# Design review: a minibinder for the DUF2277 domain-containing protein

The target is the DUF2277 domain-containing protein.

Target sequence: MCRNITVLRGLEPAASSEEIYAAALQYVRKVTGVGSLSATTREPIERAAAEVARITEALLEEMPARRVPPPTVPPLRRPEVRARLGLD

Starting binder: MDDDDIDFLTKFFRRLQKFFQDFIDDITTTTTDDDDDSDDIDRALRAALSALFDFFNIIFSFDS

Predicted structure:
Amino acid sequence: MCRNITVLRGLEPAASSEEIYAAALQYVRKVTGVGSLSATTREPIERAAAEVARITEALLEEMPARRVPPPTVPPLRRPEVRARLGLD
Amino acid sequence: MDDDDIDFLTKFFRRLQKFFQDFIDDITTTTTDDDDDSDDIDRALRAALSALFDFFNIIFSFDS
Repeated sequence: MCRNITVLRGLEPAASSEEIYAAALQYVRKVTGVGSLSATTREPIERAAAEVARITEALLEEMPARRVPPPTVPPLRRPEVRARLGLD
Repeated sequence: MDDDDIDFLTKFFRRLQKFFQDFIDDITTTTTDDDDDSDDIDRALRAALSALFDFFNIIFSFDS
């Protein structure tokens, strides 16, 4: 699993909904200790992740942009990671 | 990190705290049928909020 919880503020281009949700989902699974989504846990976990993602996106839009882009990029922007995960 | 940034995050943390309180209650009643006390729910909520602060510190690079 890629480390999706990484600096998103100040990215160029701005963090996408996909990148924000990936970080939020990783956070919720960490907090709950859910490593594998079951039929019972899938919906509450994904619902919580969506809420965390929504709040994070709103914060990113309303906070001042950084003057200098972060030194790292999210894993989902790297072509090698996207190819490995079969995303493009 | 500005005082305005802190005030803004505090408002969002309070909204999210309520959501997580409801979420933890829902998960606890769904995943277990034992008559556990509120200490387990309270512990889960505190852990979620602590991890949420760590999460936002990383996402927004507050510790720079």

All structures and binding effects described here are computer predictions, not laboratory measurements.

## 1. Asp5Ile/Phe20Leu/Ile27Leu/Ile58Ser

In the starting binder, Asp5 touches target Met63, Phe20 meets target Tyr27 and Val52, and Ile58 rests on target Ile5 and Thr6, while Ile27 has no consistent partner. The design is predicted to bind worse, so the start remains the incumbent. No reliable binding arrangement emerges, leaving no contacts to show which edit is responsible.

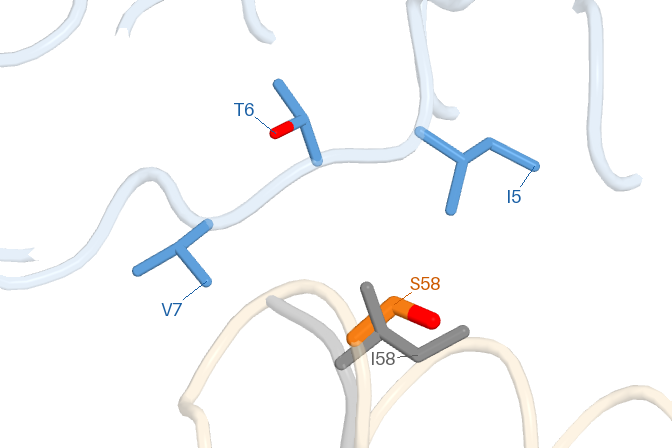
Binder edit Ile58Ser beside target Ile5, Thr6 and Val7, with the old side chain gray, the new one orange and the target residues blue. Only one of the repeated predictions is pictured each time, with dashes for its possible hydrogen bonds; a bond that most other predictions lack is treated as absent in the text.

## 2. Phe8Ile

Phe8, in the binder's first helix, lies against target Leu59, Glu62 and Met63. Computed binding goes up, making this design the incumbent. Ile8 keeps only the methionine contact. Elsewhere, binder Leu16 gains target Val52 and binder Phe23 loses target Thr32, suggesting that the smaller side chain lets the helix settle differently.

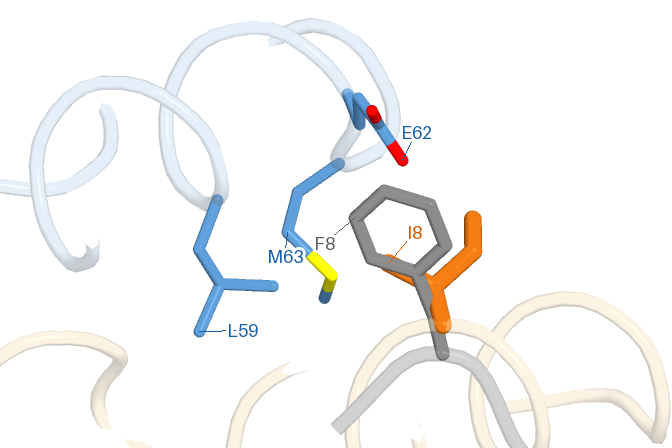
Phe8Ile with target Leu59, Glu62 and Met63.

## 3. Ile27Phe

Binder Ile27, late in the first helix, makes no lasting contact with the target. Predicted binding is essentially unchanged, and the edit is not kept. The ring reaches target Thr41, Pro44 and Ile45, and binder Phe23 regains target Thr32, but the added contact brings no clear benefit here.

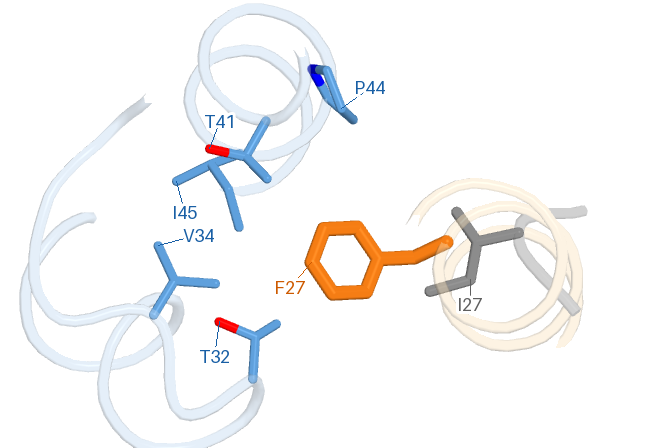
Ile27Phe among target Thr32, Val34, Thr41, Pro44 and Ile45.

## 4. Phe20Leu/Ile58Ala/Ile59Val

Binder Phe20 touches target Tyr27 and Val52. In the binder's second helix, Ile58 covers target Ile5 and Thr6, and Ile59 forms backbone hydrogen bonds with target Leu8 and Arg9. Computed binding holds about level, and the incumbent stays.

Leu20 loses target Val52, but Val59 keeps the backbone bonds and Ala58 adds one to target Val7. Binder Phe55 and Phe60 also reach target Thr56, so a closer fit may offset the lost bulk.

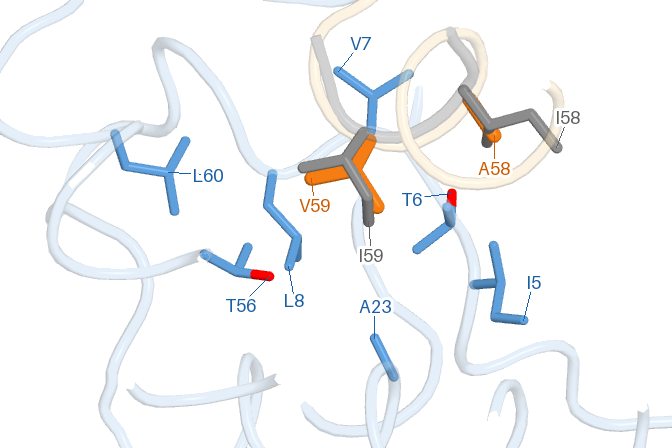
Ile59Val and Ile58Ala along target Ile5, Thr6, Val7 and Leu8.

## 5. Leu9Ser/Phe19Ile/Phe60His

Binder Leu9 touches target Leu59, Phe19 lies over target Ala48 and Glu51, and Phe60 meets target Arg9, Leu59, Leu60 and Met63. These edits are predicted to impair binding severely and are dropped. The binder cannot be placed with confidence. Putting polar groups against the greasy surface around target Leu59 is one plausible cause.

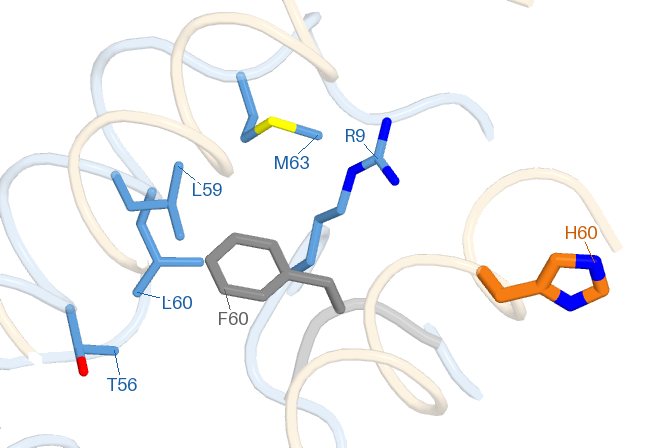
Phe60His, laid onto the incumbent's pose, near target Arg9, Leu59, Leu60 and Met63.

## 6. Ile8Asn/Phe23Ile/Phe60Trp/Phe62Trp

The binder's Ile8, Phe60 and Phe62 all touch target Met63, while its Phe23 sits on target Pro44 and Ala48. Computed binding falls steeply, leaving the incumbent in place. With no dependable model of the complex, the cause is speculative: the tryptophans may crowd each other, or the other edits may remove useful nonpolar contact.

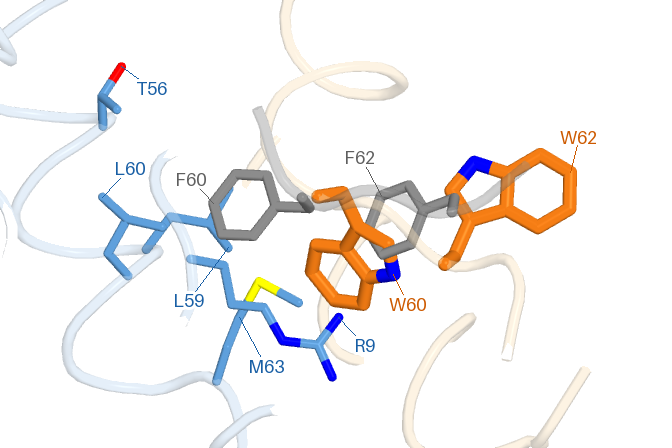
Phe60Trp and Phe62Trp near target Arg9, Leu59, Leu60 and Met63.

## 7. Ile27Phe/Ala51Asp/Ile59Val/Phe60Thr

Binder Ile27 lacks a regular partner, Ala51 touches target Tyr27, Ile59 bonds to the backbone of target Leu8 and Arg9, and Phe60 contacts target Arg9, Leu59, Leu60 and Met63. The design is predicted to bind better, and all four edits carry forward.

Asp51 forms a salt bridge with target Lys30 and adds contact with target Val31. Phe27 lies against target Thr32, Val34 and Ile45, while Val59 and Thr60 preserve the backbone bonds. Because Ile27Phe and Ile59Val appear earlier in neutral designs, the charge pair is an attractive explanation, though it is not isolated.

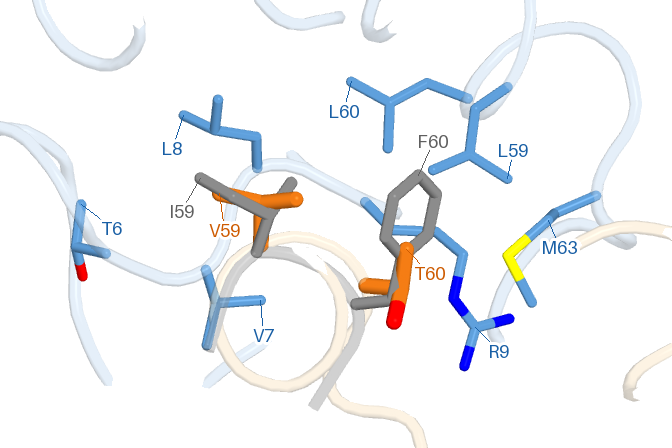
Ile59Val and Phe60Thr with target Leu8, Arg9, Leu59 and Met63.

## 8. Ile8Arg/Lys11Arg/Phe19Arg/Phe55Met

Binder Ile8 touches target Glu62 and Met63, Lys11 pairs with that glutamate, and Phe19 covers target Ala48 and Glu51. Binder Phe55 nestles among target Ile5, Ala23, Ala24, Tyr27, Val52 and Thr56. Predicted binding is far worse, and the edits are discarded. The pose is uncertain, but exchanging nonpolar contacts for charges while removing a well-enclosed ring is probably costly.

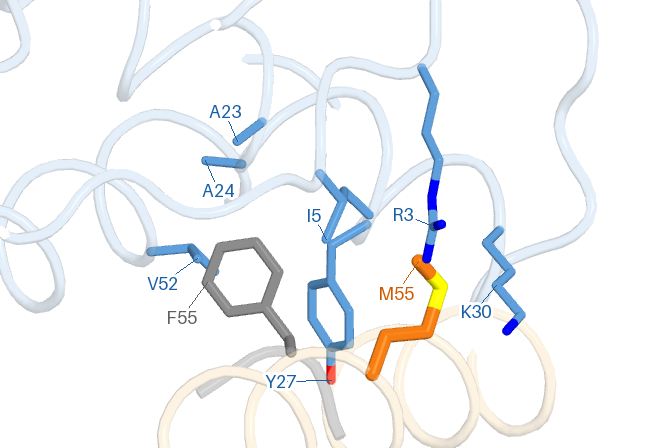
Phe55Met, overlaid on the incumbent's pose, among target Ile5, Ala23, Ala24, Tyr27 and Val52.

## 9. Phe20Met/Phe55Glu/Thr60Ile

Binder Phe20 and Phe55 both touch target Tyr27 and Val52, and Thr60 contacts target Arg9, Leu59 and Met63. Computed binding goes down sharply, so the incumbent stands. No convincing complex forms in the prediction. A likely contributor is Glu55, whose carboxylate would have to shed water to enter a largely nonpolar pocket.

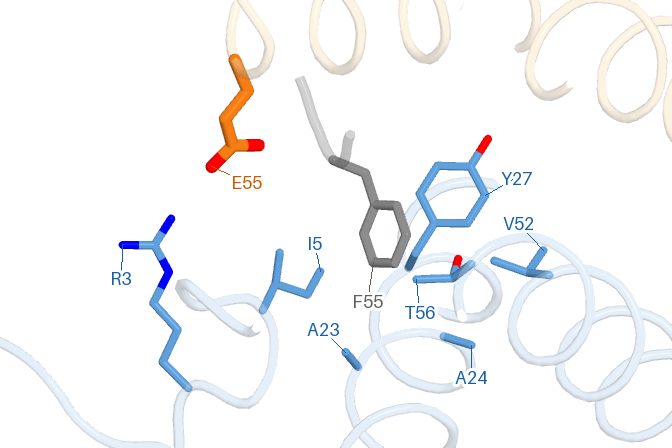
Phe55Glu, placed on the incumbent's pose, with target Ile5, Tyr27, Val52 and Thr56.

## 10. Lys11Arg/Phe12Lys/Phe55Leu/Ile58Leu

Binder Lys11 pairs with target Glu62, and Phe12 spans target Ile55, Ala58, Leu59 and Glu62. Binder Phe55 fills its pocket, with Ile58 nearby on target Ile5 and Thr6. The design is predicted to bind much worse and is set aside. Its contacts are unresolved, though losing an aromatic anchor from each helix could account for the drop.

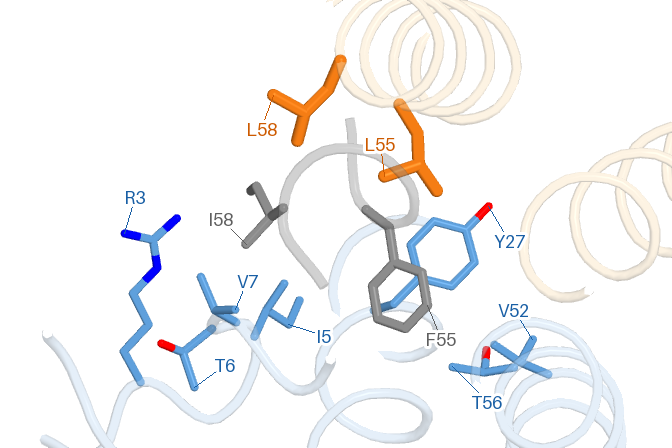
Phe55Leu and Ile58Leu, laid onto the incumbent's pose, near target Ile5, Thr6, Tyr27 and Val52.

## 11. Lys11Ile/Val59Ile/Ser61Thr

Binder Lys11 bridges to target Glu62, Val59 bonds to target Leu8 and Arg9, and Ser61 touches target Val7 and hydrogen-bonds to target Arg66. The combination is predicted to impair binding greatly and is not kept. No trustworthy pose results. Isoleucine cannot make the salt bridge, and the extra methyl groups at binder positions 59 and 61 may disturb the fit against the target loop.

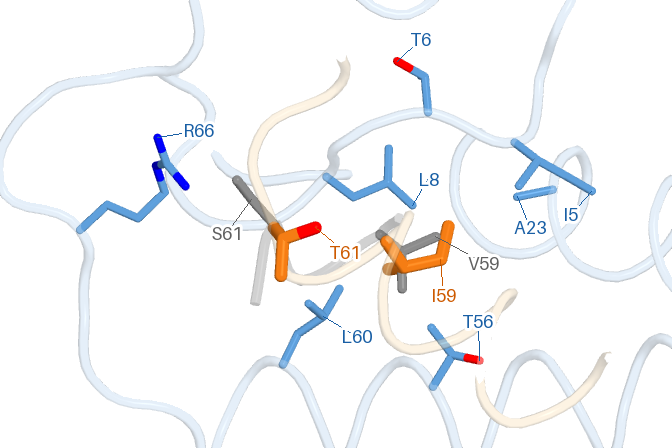
Val59Ile and Ser61Thr with target Thr6, Leu8, Leu60 and Arg66.

## 12. Lys11Arg

Binder Lys11 makes a salt bridge from the first helix to target Glu62. Computed binding stays about the same, as the incumbent is retained. Arginine makes the same bridge, which suggests that either positive side chain serves.

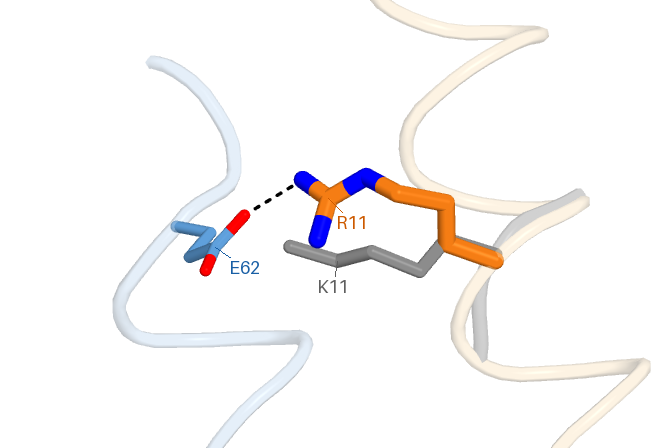
Lys11Arg opposite target Glu62.

## 13. Leu9Arg/Ile58Ala/Val59Ile

Binder Leu9 rests on target Leu59, Ile58 on target Ile5 and Thr6, and Val59 on target Leu8. The design is predicted to bind worse, and nothing carries forward. Binder Arg9 and Ala58 only graze their partners. Ile59 reaches target Leu60, but binder Phe55 loses target Thr56. The cost may come from losing the leucine or from Ile59 nudging the ring out of position.

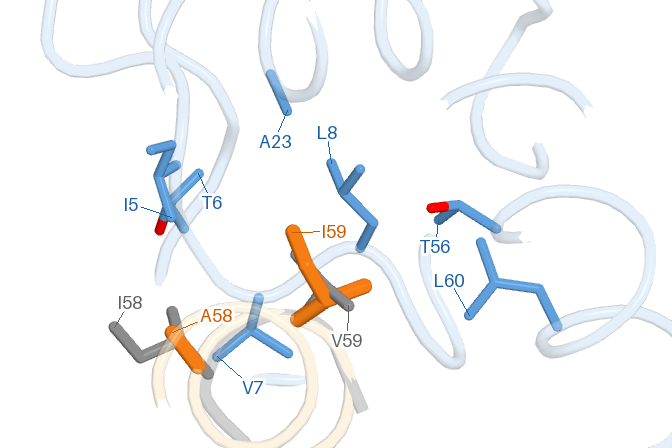
Val59Ile and Ile58Ala near target Ile5, Thr6, Leu8, Thr56 and Leu60.

## 14. Asp4Glu/Lys11Arg/Thr30Leu/Ser38Asp

Of these binder residues, only Lys11 has a steady partner, target Glu62. The edits are predicted to improve binding, giving a new incumbent. Arg11 keeps the bridge, Leu30 reaches target Thr40, and Glu4 and Asp38 stay off the interface. Since Lys11Arg alone is neutral, the leucine's added packing is a reasonable explanation, although indirect effects of the acidic residues remain possible.

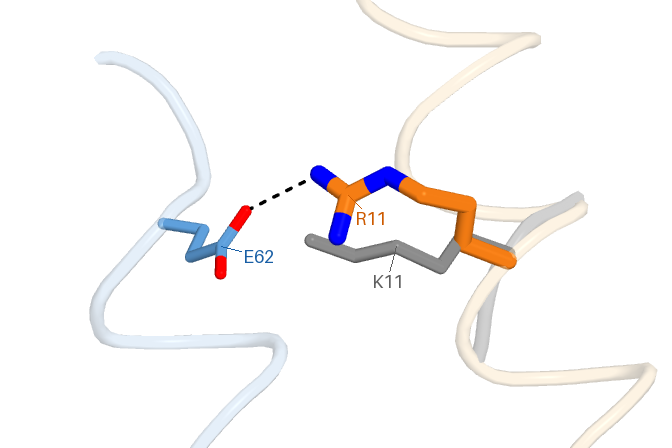
Lys11Arg beside target Glu62.

## 15. Phe23Tyr/Leu30Met/Phe55Trp/Val59Ile

Binder Phe23 touches target Thr32, Pro44 and Ala48, Leu30 meets target Thr40, Phe55 occupies the pocket beside target Tyr27, and Val59 lies on target Leu8. Computed binding drops heavily, and the incumbent remains. The binder's placement is unclear. Tryptophan may overfill the pocket, especially with a larger neighbor at binder position 59.

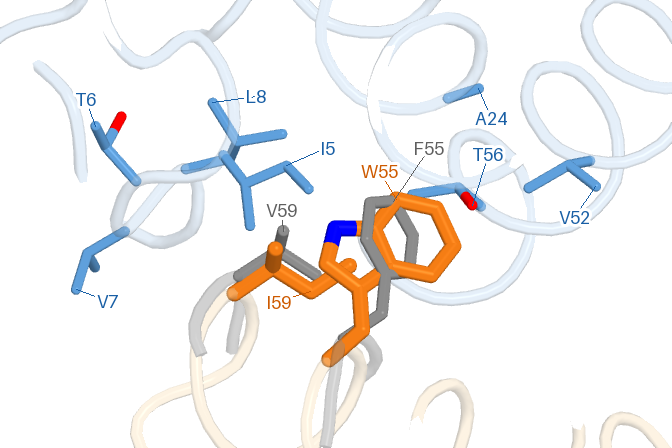
Phe55Trp and Val59Ile among target Ile5, Leu8, Ala24, Val52 and Thr56.

## 16. Arg15Lys/Phe19Leu/Phe55His/Val59Ile

Binder Arg15 touches target Ile55, close to the like charge of target Arg54. Binder Phe19 covers target Ala48 and Glu51, while Phe55 and Val59 hold the pocket and adjoining loop. This design is predicted to bind far worse and is dropped. It yields no reliable contacts, but histidine, being smaller and more polar, may substitute poorly for phenylalanine.

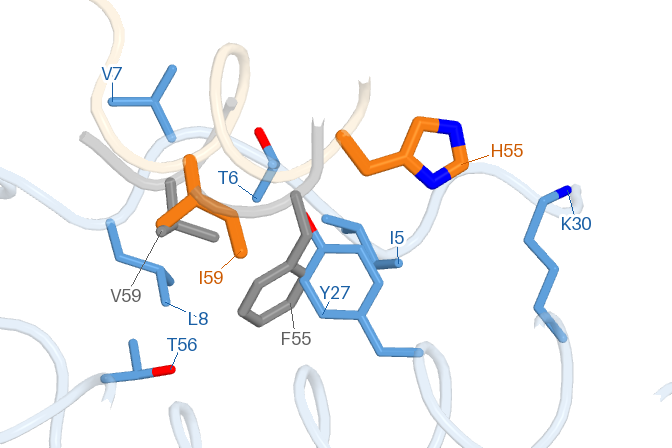
Val59Ile and Phe55His with target Ile5, Leu8, Tyr27 and Thr56.

## 17. Phe12Tyr/Phe19Val/Asp51Asn/Phe55Tyr

Binder Phe12 lies over target Ile55, Ala58, Leu59 and Glu62, and Phe19 over target Ala48 and Glu51. Binder Asp51 pairs with target Lys30, and Phe55 sits in the pocket. A large fall in computed binding leaves the incumbent unchanged.

Binder Tyr12 and Tyr55 gain hydrogen bonds to target Glu62 and Thr56, respectively. However, Asn51 gives up the salt bridge, Val19 loses target Ala48, Tyr55 loses target Ala24, and binder Leu30 leaves target Thr40. The new bonds apparently cannot repay the lost packing and charge pairing.

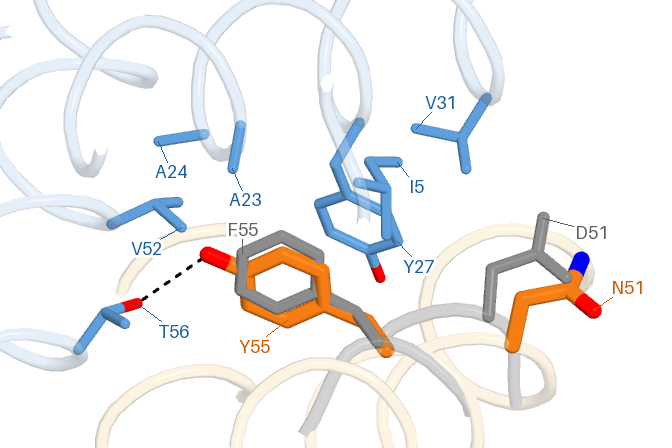
Phe55Tyr and Asp51Asn near target Ala24, Tyr27, Val31 and Thr56.

## 18. Met1Ser/Ile58Ala/Ser64Gln

The binder's terminal Met1 and Ser64 have no stable contacts, while Ile58 leans on target Ile5 and Thr6. Computed binding goes up, and the design becomes the incumbent. The new termini remain free, and Ala58 only brushes target Ile5, Thr6 and Val7. These contacts do not explain the gain, and Ile58Ala also appears in a neutral design and a poorer one.

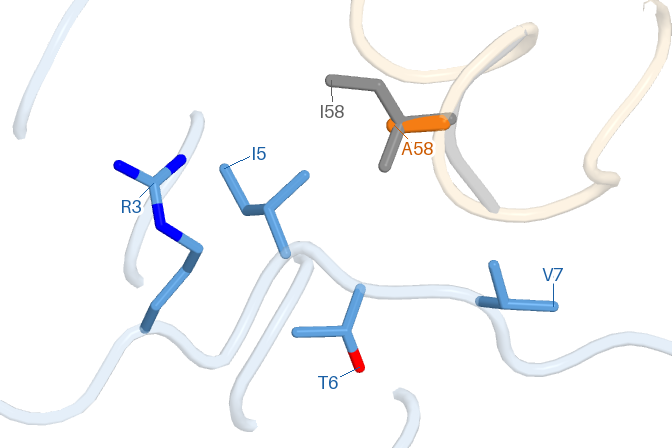
Ile58Ala beside target Arg3, Ile5, Thr6 and Val7.

## 19. Ile41Val/Leu52Gly/Asp63His

Binder Leu52 rests against target Tyr27, whereas Ile41 and Asp63 have no regular target partner. The edits are predicted to impair binding strongly and are not kept. Gly52 scarcely reaches the tyrosine, and binder Leu16 shifts toward it, leaving target Glu51 and Ile55. Glycine probably opens a gap and loosens the second helix, although the other edits may contribute.

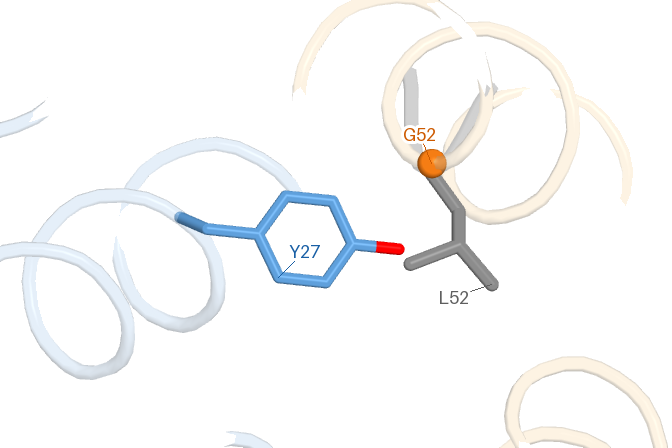
Leu52Gly next to target Tyr27.

## The final design and what the target favors

Design 18 is the best overall. It is predicted to bind far better than the start, with a confidently modelled interface, and carries Met1Ser/Asp4Glu/Phe8Ile/Lys11Arg/Ile27Phe/Thr30Leu/Ser38Asp/Ala51Asp/Ile58Ala/Ile59Val/Phe60Thr/Ser64Gln.

Final sequence: SDDEDIDILTRFFRRLQKFFQDFIDDFTTLTTDDDDDDDDIDRALRAALSDLFDFFNAVTSFDQ

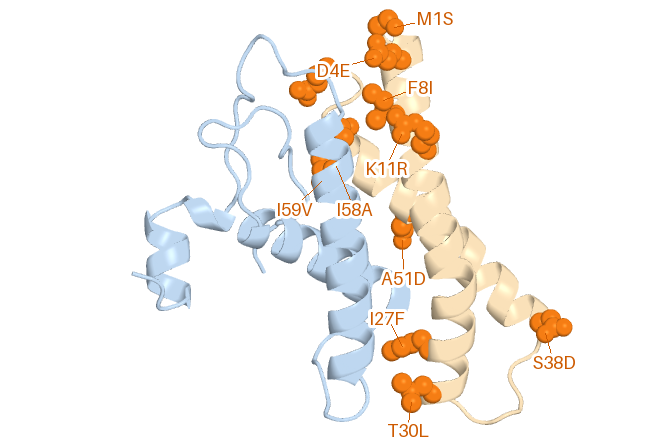
The final complex, with the target pale blue, the binder pale orange and side chains that differ from the start as orange spheres.

The predictions favor a hydrophobic core built on binder Phe55, in the pocket lined by target Ile5, Ala23, Ala24, Tyr27, Val52 and Thr56, with binder Phe20 and Leu52 also against that tyrosine. Designs with Met, Glu, Leu, Trp, His or Tyr at binder position 55 all fare far worse, though each carries other edits. Along the binder's first helix, they favor a nonpolar stripe of Ile8, Leu9, Phe12, Leu16, Phe19, Phe23, Phe27 and Leu30, running from target Met63 to Thr40. Phe8Ile is the only improvement traced to a single edit.

At the edges, the predictions favor complementary charges: aspartate at binder position 51 for target Lys30, and lysine or arginine at 11 for target Glu62. Near the target loop from Ile5 to Arg9, they favor the binder's compact Ala58, Val59, Thr60 and Ser61, with backbone hydrogen bonds to the loop and the serine bonded to target Arg66.

Judging from combined edits, the changes to avoid in the binder are replacing Phe12, Phe19, Phe23 or Phe55, making position 9 polar, putting glycine at 52, restoring isoleucine at 59 and breaking either salt bridge.